Changing a minibinder against DifB, round by round

The target is DifB, a protein from Pseudomonadota.

Target sequence: MSATVKLKHALAKELRKAALAFPETVEDFPWGHNAFKVAGKKAFLFMGEDEKGGWSASMKLPFRNDEALAVKGAQRTEYGLGRAGWITFRFTAKAKPPMPKLIDYLDESWRAVAPKKLSAAFAPPAVPKRRKAT

Starting binder sequence: NFLGLSFEGYKNYDELVEIVKKALEEAIEVLKTTKDDDERYRKIQEVAKKYGLDSDEFAMAIMFMAEKEGSVDKFIEAVAKNPEKYVKSLIPQ

Co-folded model of the target and the binder:
Amino acid sequence: MSATVKLKHALAKELRKAALAFPETVEDFPWGHNAFKVAGKKAFLFMGEDEKGGWSASMKLPFRNDEALAVKGAQRTEYGLGRAGWITFRFTAKAKPPMPKLIDYLDESWRAVAPKKLSAAFAPPAVPKRRKAT
Amino acid sequence: NFLGLSFEGYKNYDELVEIVKKALEEAIEVLKTTKDDDERYRKIQEVAKKYGLDSDEFAMAIMFMAEKEGSVDKFIEAVAKNPEKYVKSLIPQ
């Protein structure tokens, strides 16, 4: 059983708090990182911190992954996960990323993995989504 | 509920260790023989599915472990020197 991991960076804690506010979300600690899973099954956010106080967040963005690359520190997640729509944001300890935008992206990620009945119950009226990223 | 491995119903610890060991060995072989990231994803995803692991969690675990070692090549070398270290990091204790 992996030990629990407590995020230390204030902005990482802010994103963690936002992630845990989504319905049926639980935190798990695979391989010394934080994973946020809807219904205990599918992760929509992975977070970690390095020894220098930098932190990272990885999200699944089927619609806005190209847009998300404009955020300083964003890259397509390596090892093919970018092809599945995953983006990794890497921030130094002093970085000041756009937290409202990251939290807005988190909503897309949660909806990308949540069961349709669950997300429909908490969604505003449906609107056309932007084109899926290529 | 697979890698990040809070799964219920696995038969015993030794079987879980063997499953994870084999999955890691096959992922290392993929990294050795494949340089294209898109092909790595597809093949690592196939490895995860073969062993009943969540493919996104497994690929993310490989990425984080390789990043911690500093490069894919260093990760391959590190696993070869001490495979049990990495198997243990993937298993609930």

All structures and outcomes here are computed, with each verdict resting on a modelled interface rather than an experiment.

Round 1 changed the binder's Tyr41 to Leu and Ala61 to Lys. Tyr41 had rested against the target's Gly80, Leu81 and Ala84, and Ala61 against its Trp31. The pair was predicted to weaken binding, and no reliable pose emerged. Losing the broad ring or crowding Trp31 with a long, charged side chain could each have been responsible.

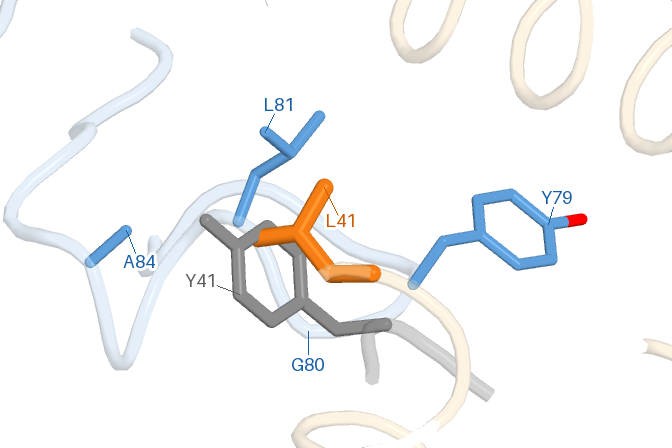
Tyr41 to Leu near the target's Tyr79, Gly80, Leu81 and Ala84, with the old side chain gray, the new one orange and target residues blue. Here and below, any dashes link polar atoms that lie close in one sampled model; the text follows the consensus of the predictions, so the two can differ.

Round 2 replaced Glu57 with Phe and Met63 with Trp, both in the binder's third helix. Glu57 had formed a salt bridge with the target's Lys37, while Met63 lay against its Thr77, Glu78 and Tyr79. These replacements were predicted to be harmless but no help, so the starting design stayed. Phe57 met the target's Trp31, Lys37, Ala43 and Phe46, and Trp63 added Thr88, Arg90 and a hydrogen bond to Glu78. Touching more of the target did not by itself make a better design.

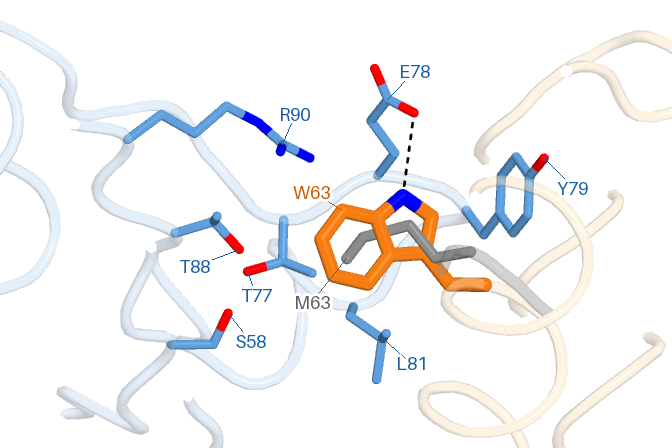
Met63 to Trp near the target's Thr77, Glu78, Tyr79, Thr88 and Arg90.

In round 3, the binder's Leu31 went to Lys and Asp38 to Asn. Leu31 had touched the target's Tyr79, and Asp38 had paired with its Arg83. Binding was predicted to weaken, and the variant could not be placed with confidence. Neutral Asn cannot form a salt bridge, which may have mattered, though the new Lys could also have contributed.

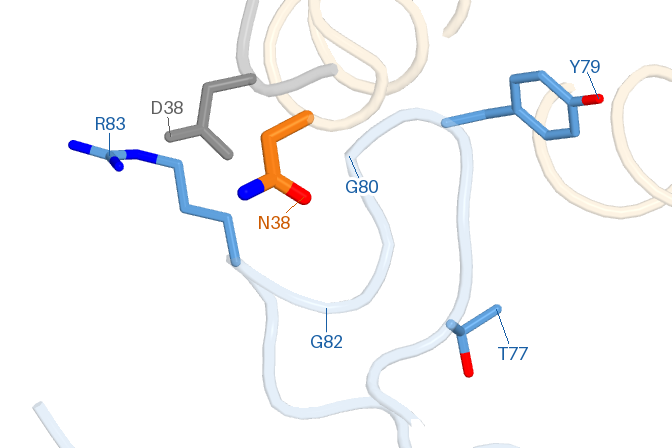
Asp38 to Asn, laid onto the earlier pose, near the target's Tyr79, Gly80 and Arg83.

Round 4 changed Leu31 to Val and Glu57 to Leu, the binder residues that met the target's Tyr79 and Lys37, respectively. This was predicted to strengthen binding, and the variant became the running best. Val31 made no lasting contact, but Leu57 settled against the target's Ala43 and Phe46, and the backbone of binder Phe2 gained a hydrogen bond to Lys37. Nonpolar packing may have been worth more than the salt bridge, although neither replacement was tested alone.

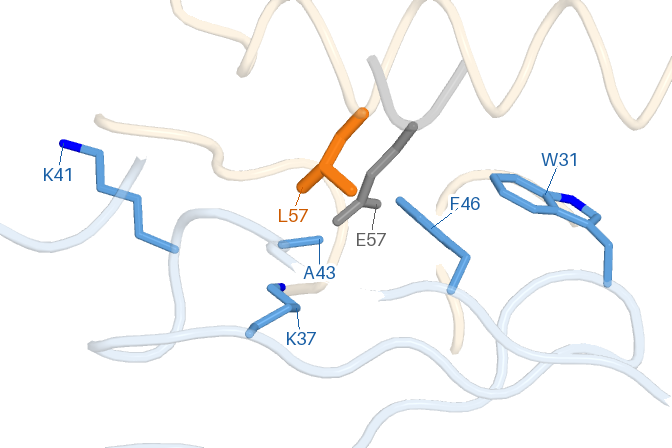
Glu57 to Leu near the target's Lys37, Ala43 and Phe46.

Round 5 took the binder's Tyr41 to Pro and Leu57 to Val. The former had covered the target's Gly80, Leu81 and Ala84, the latter its Ala43 and Phe46. The combination was predicted to be harmful and gave no dependable pose. Proline tends to disrupt the middle of a helix, and Val has less reach than Leu, so both were plausible causes.

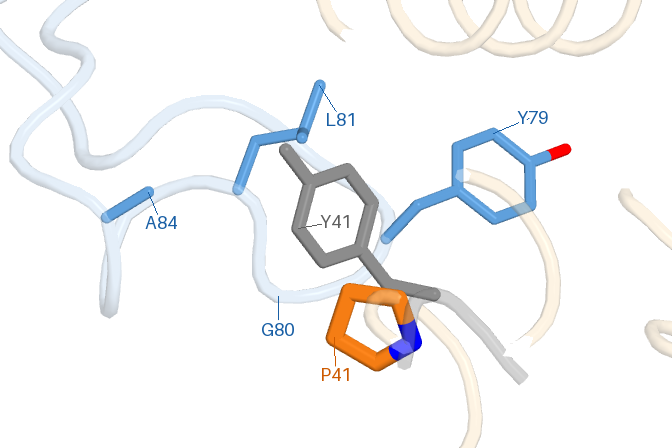
Tyr41 to Pro near the target's Gly80, Leu81 and Ala84.

Round 6 changed the binder's Asn1 to Thr and Tyr41 to Phe. The backbone of Asn1 had hydrogen-bonded to the target's Lys37, and Tyr41 still sat on the patch around its Leu81. Predicted binding weakened sharply, with no trustworthy pose. Phe lacks only the hydroxyl of Tyr, so either that group or the identity of the first residue seemed to matter greatly.

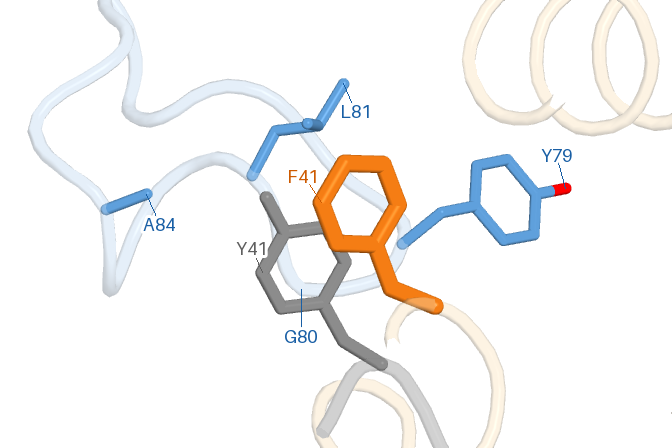
Tyr41 to Phe near the target's Gly80, Leu81 and Ala84.

Round 7 replaced the binder's Arg42 with Glu and Met63 with Lys. Arg42 had no regular partner, whereas Met63 touched the target's Glu78, Tyr79 and Leu81. The pair was predicted to be helpful and was carried forward. Glu42 formed a salt bridge with the target's Arg83, taking over from binder Asp38, which now hydrogen-bonded to the backbone of Gly80. Lys63 kept the Tyr79 contact. Turning a positive charge negative beside an arginine was a likely benefit, though its share could not be isolated.

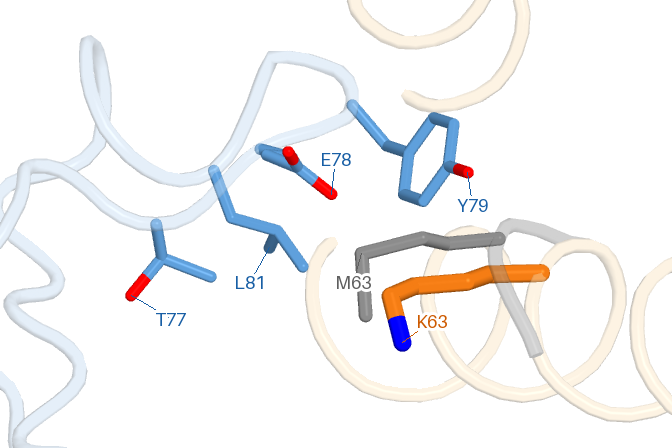
Met63 to Lys near the target's Glu78, Tyr79 and Leu81.

Round 8 changed only the binder's Leu3, a loop residue that grazed the target's Lys37, to Phe. The replacement was predicted to weaken binding. The ring reached the target's Pro30, but neighboring binder Phe2 lost its backbone hydrogen bond to Asp28, and Asp38 lost its bond to Gly80. The bulkier residue may have unsettled the start of the chain.

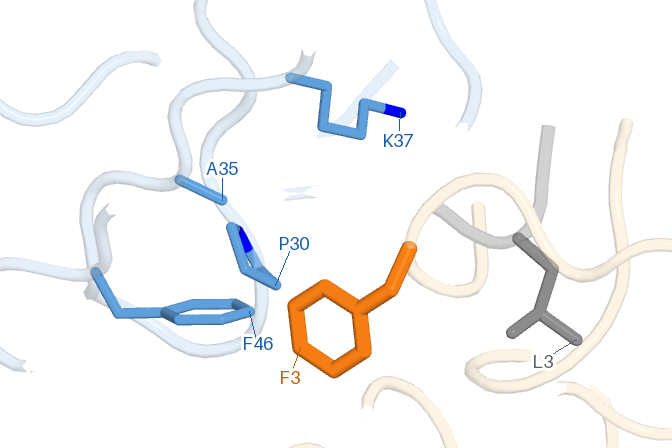
Leu3 to Phe near the target's Pro30 and Lys37.

In round 9, Val72 in the binder's fourth helix, by then without a stable target contact, went to Leu. This was predicted to strengthen binding, giving a new running best. Leu72 lay against the target's Tyr79, while binder Tyr41 shifted from that ring to Gly80 and Leu81. The extra carbon probably let a nonpolar side chain span the gap to Tyr79.

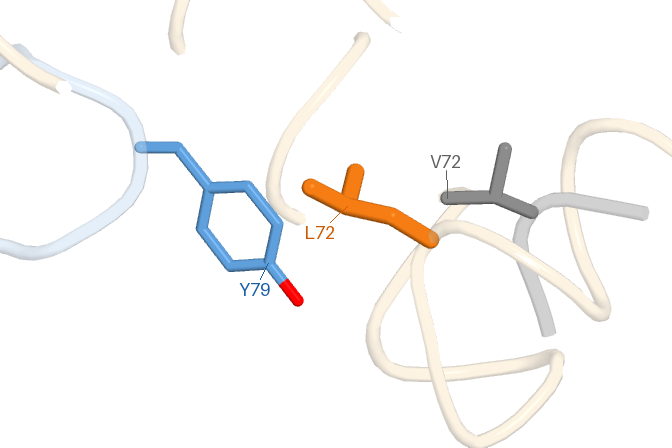
Val72 to Leu beside the target's Tyr79.

Round 10 changed the binder's Asn12 to Tyr and Phe64 to Glu. Asn12 had no consistent contact, while Phe64 nestled among the target's Pro30, Trp31, His33 and Phe46. The variant was predicted to bind far more weakly. Tyr12 found no partner, Glu64 kept only Trp31 and His33, and binder Phe2 lost its hold on Lys37 and Phe46. A charge in this largely aromatic cluster was the likelier culprit.

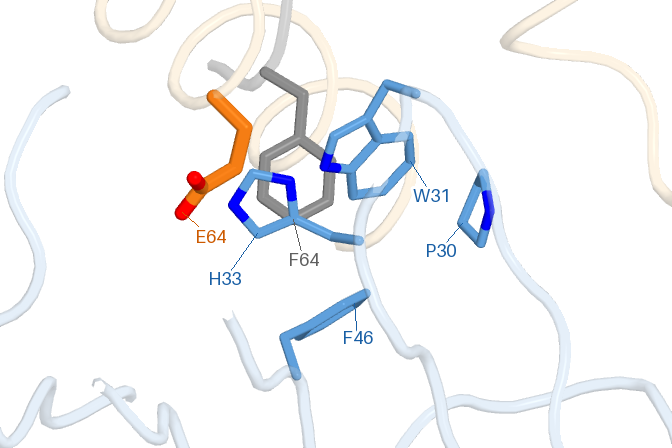
Phe64 to Glu near the target's Pro30, Trp31, His33 and Phe46.

Round 11 took the binder's Asn1 to Gln and Asp37 to Pro. Asn1 had brushed the target's Asp28 and Lys37, and Asp37 had leaned on its Tyr79. Together they were predicted to be very harmful. Gln1 drifted toward the target's Phe29, Pro30 and Trp31, and Pro37 only skimmed Gly80. Binder Phe2 again lost Lys37 and Phe46, suggesting that the start of the chain had been dislodged.

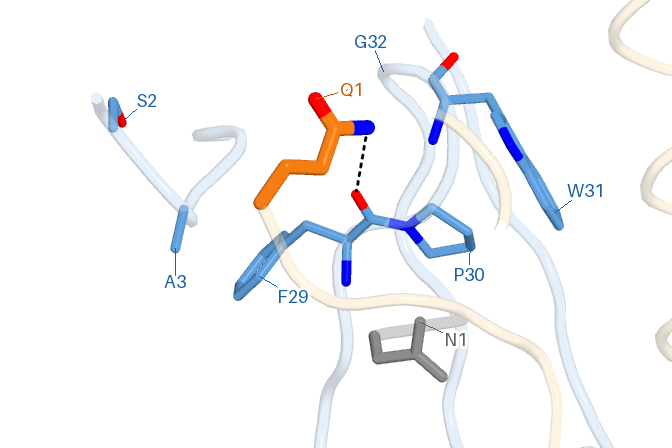
Asn1 to Gln, with the old binder laid onto the new pose, near the target's Phe29, Pro30 and Trp31.

Round 12 replaced the binder's Asp38 with Ala and Glu67 with Met. Asp38 now formed a salt bridge with the target's Arg76 and touched Arg83, while Glu67 lay on its Tyr79, near the like-charged Glu78. Binding was predicted to weaken greatly. Ala38 kept Arg83 but lost the salt bridge, and Met67 hardly reached Tyr79. Any relief from repulsion was apparently outweighed by these losses.

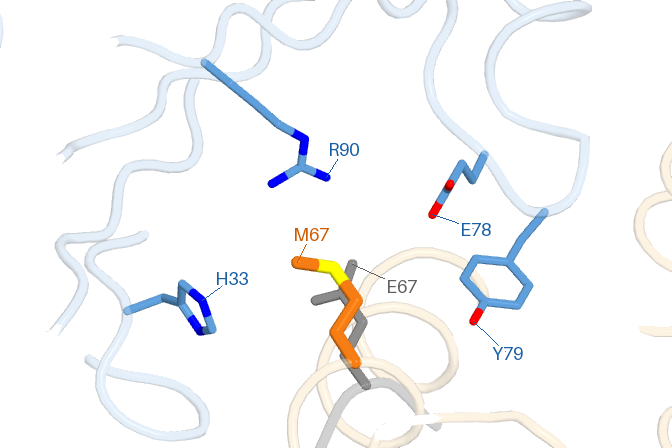
Glu67 to Met near the target's Glu78, Tyr79 and Arg90.

Round 13 changed the binder's Leu72 to Thr and Leu90 to Phe. The leucines had contacted the target's Tyr79 and Trp31, respectively. The result was predicted to be harmful. Phe90 stayed on Trp31, and Thr72 hydrogen-bonded to Tyr79. As with the earlier Val, a short side chain at 72 may have covered the ring less well than Leu.

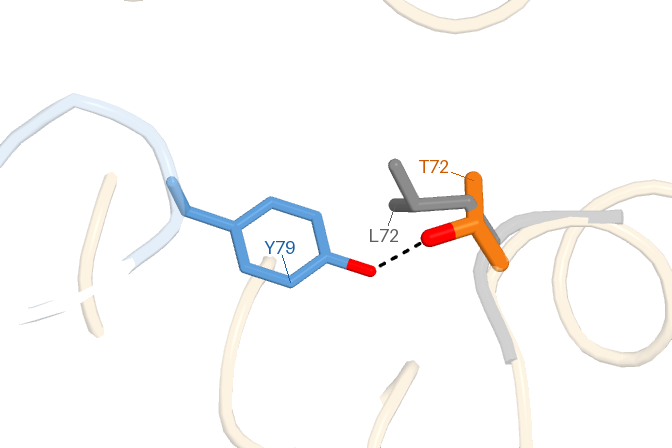
Leu72 to Thr beside the target's Tyr79.

In round 14, the binder's Asp37 went to Glu and Ser89 to Met, at positions touching the target's Tyr79 and Trp31, respectively. These were predicted to weaken binding. Glu37 kept Tyr79, but Met89 made only glancing contact with Trp31, and binder Tyr41 slid from Gly80 and Leu81 toward Tyr79. The longer side chains may have nudged the binder off its seat.

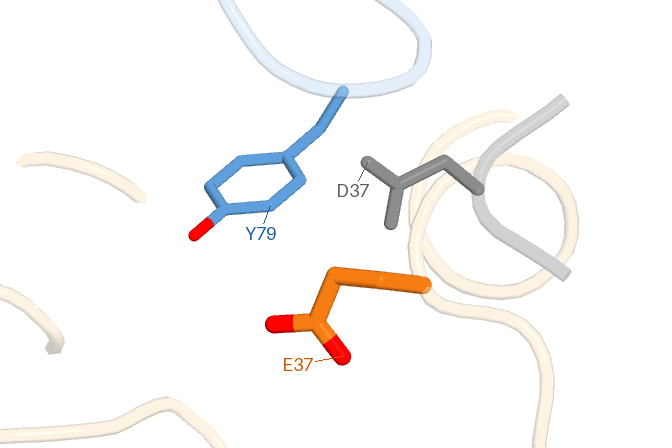
Asp37 to Glu, with the old binder laid onto the new pose, beside the target's Tyr79.

Round 15 tried Leu3 to Phe on the newer running best, where this binder residue had no persistent contact. It was predicted to be severely harmful. Phe3 again met the target's Pro30, but the pose shifted and binder Phe2 lost Lys37 and Phe46. In both backgrounds, the added ring seemed to come at its neighbor's expense.

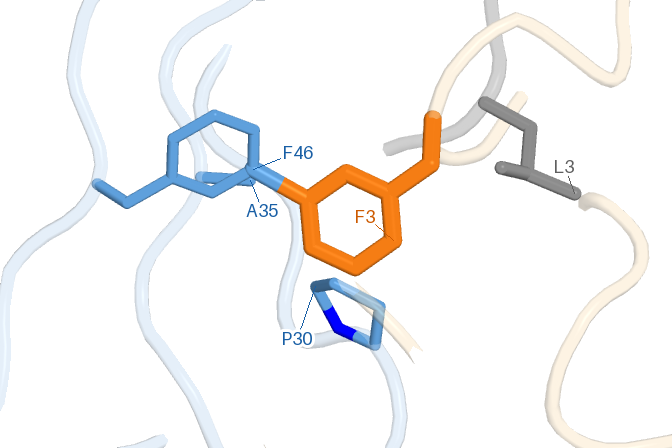
Leu3 to Phe, with the old binder laid onto the new pose, near the target's Pro30 and Phe46.

Round 16 changed the binder's Asp56 to Phe. Asp56 had formed a salt bridge with the target's Lys60 and a hydrogen bond with its Trp86. This single replacement was predicted to weaken binding drastically, leaving no credible pose. Phe can make neither bond, and its bulk may also have crowded the site.

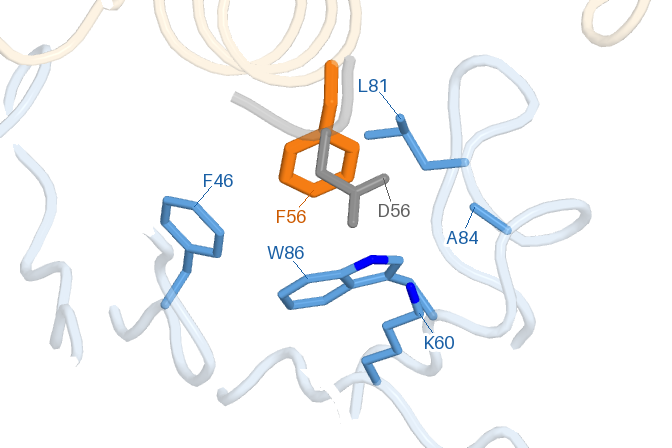
Asp56 to Phe near the target's Lys60, Leu81 and Trp86.

Round 17 replaced the binder's Asp38, partner of the target's Arg76 and Arg83, with His. A large loss of binding was predicted, and the pose was uncertain. Like Asn and Ala before it, His lacks a negative charge, and this lone replacement gave the clearest sign that the arginines favored an acid here.

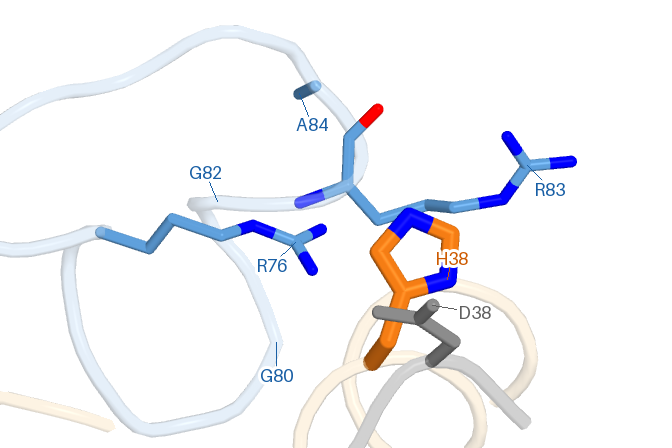
Asp38 to His, laid onto the earlier pose, near the target's Arg76 and Arg83.

Round 18 took the binder's Leu57 to Lys and Phe64 to Tyr. Leu57 now lay along the target's Lys37, and Phe64 remained in the cluster around its Trp31. The pair was predicted to be highly harmful, and no convincing pose was found. Lys57 could have repelled Lys37, or the added hydroxyl might not have fitted the cluster.

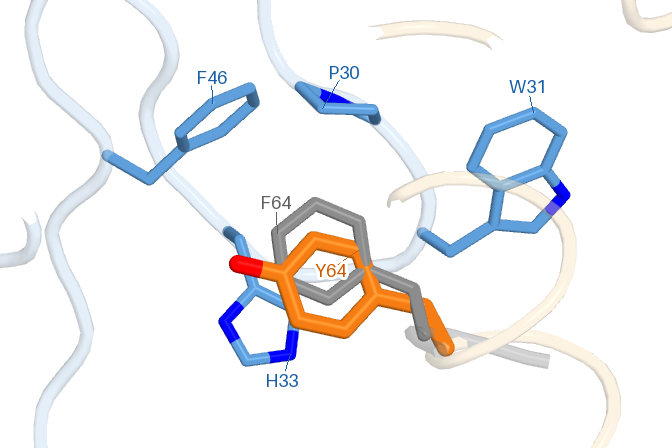
Phe64 to Tyr near the target's Pro30, Trp31, His33 and Phe46.

Round 19 changed the binder's Asp37 to Pro and Gln45 to Glu. Asp37 had touched the target's Tyr79, while Gln45 had no steady partner. The pair was predicted to strengthen binding and became the running best. Pro37 only brushed the target's Tyr79 and Gly80, and Glu45 made no lasting contact, so the contacts did not explain the gain. Since Pro37 also appeared in round 11, that loss may have come from Gln1, unless Glu45 compensated here.

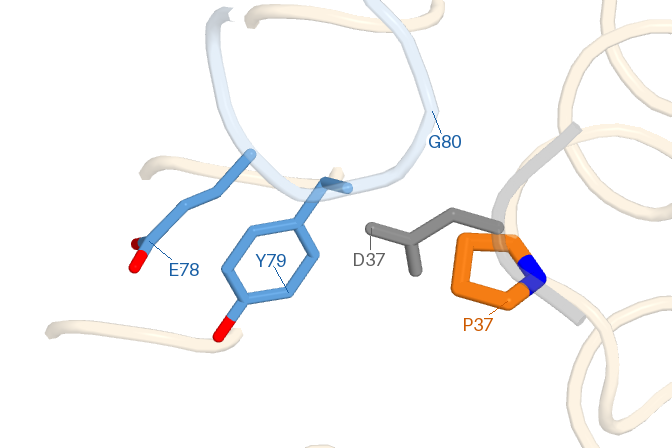
Asp37 to Pro near the target's Glu78, Tyr79 and Gly80.

That design was the best overall, predicted to bind far more strongly than the start and with a confidently modelled interface. It carried Leu31 to Val, Asp37 to Pro, Arg42 to Glu, Gln45 to Glu, Glu57 to Leu, Met63 to Lys and Val72 to Leu.

Final binder sequence: NFLGLSFEGYKNYDELVEIVKKALEEAIEVVKTTKDPDERYEKIEEVAKKYGLDSDLFAMAIKFMAEKEGSLDKFIEAVAKNPEKYVKSLIPQ

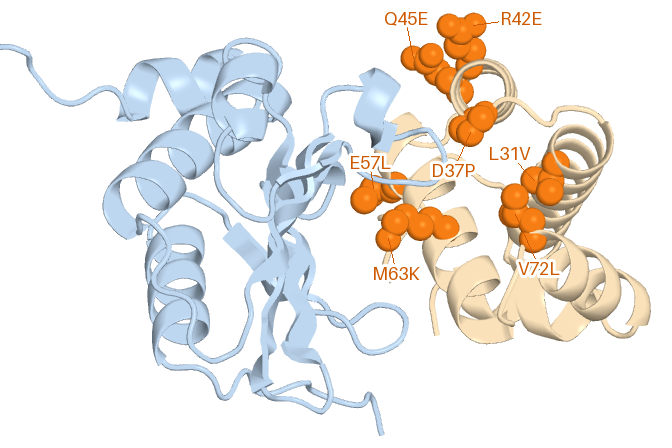
The final complex, with the target pale blue, the binder pale orange and side chains that differ from the start as orange spheres.

The predictions favored nonpolar cover for the target's exposed rings: binder Phe2 and Phe64 against Pro30, Trp31 and Phe46, Met60 against Phe46, Leu81 and Trp86, and Leu72 against Tyr79. They also favored keeping binder Tyr41 on the patch around the target's Leu81, and Leu57 along its Lys37. Around this core they favored acids facing the target's basic residues, with binder Asp38 at Arg76, Glu42 at Arg83, Asp54 at Lys42 and Asp56 at Lys60 and Trp86.

On the binder, the predictions argued most clearly against losing the acids at 38 and 56 or putting Phe at 3, which seemed to disturb the backbone hydrogen bonds of Phe2. On the evidence of paired replacements only, they also discouraged changing Asn1, Tyr41 or Phe64.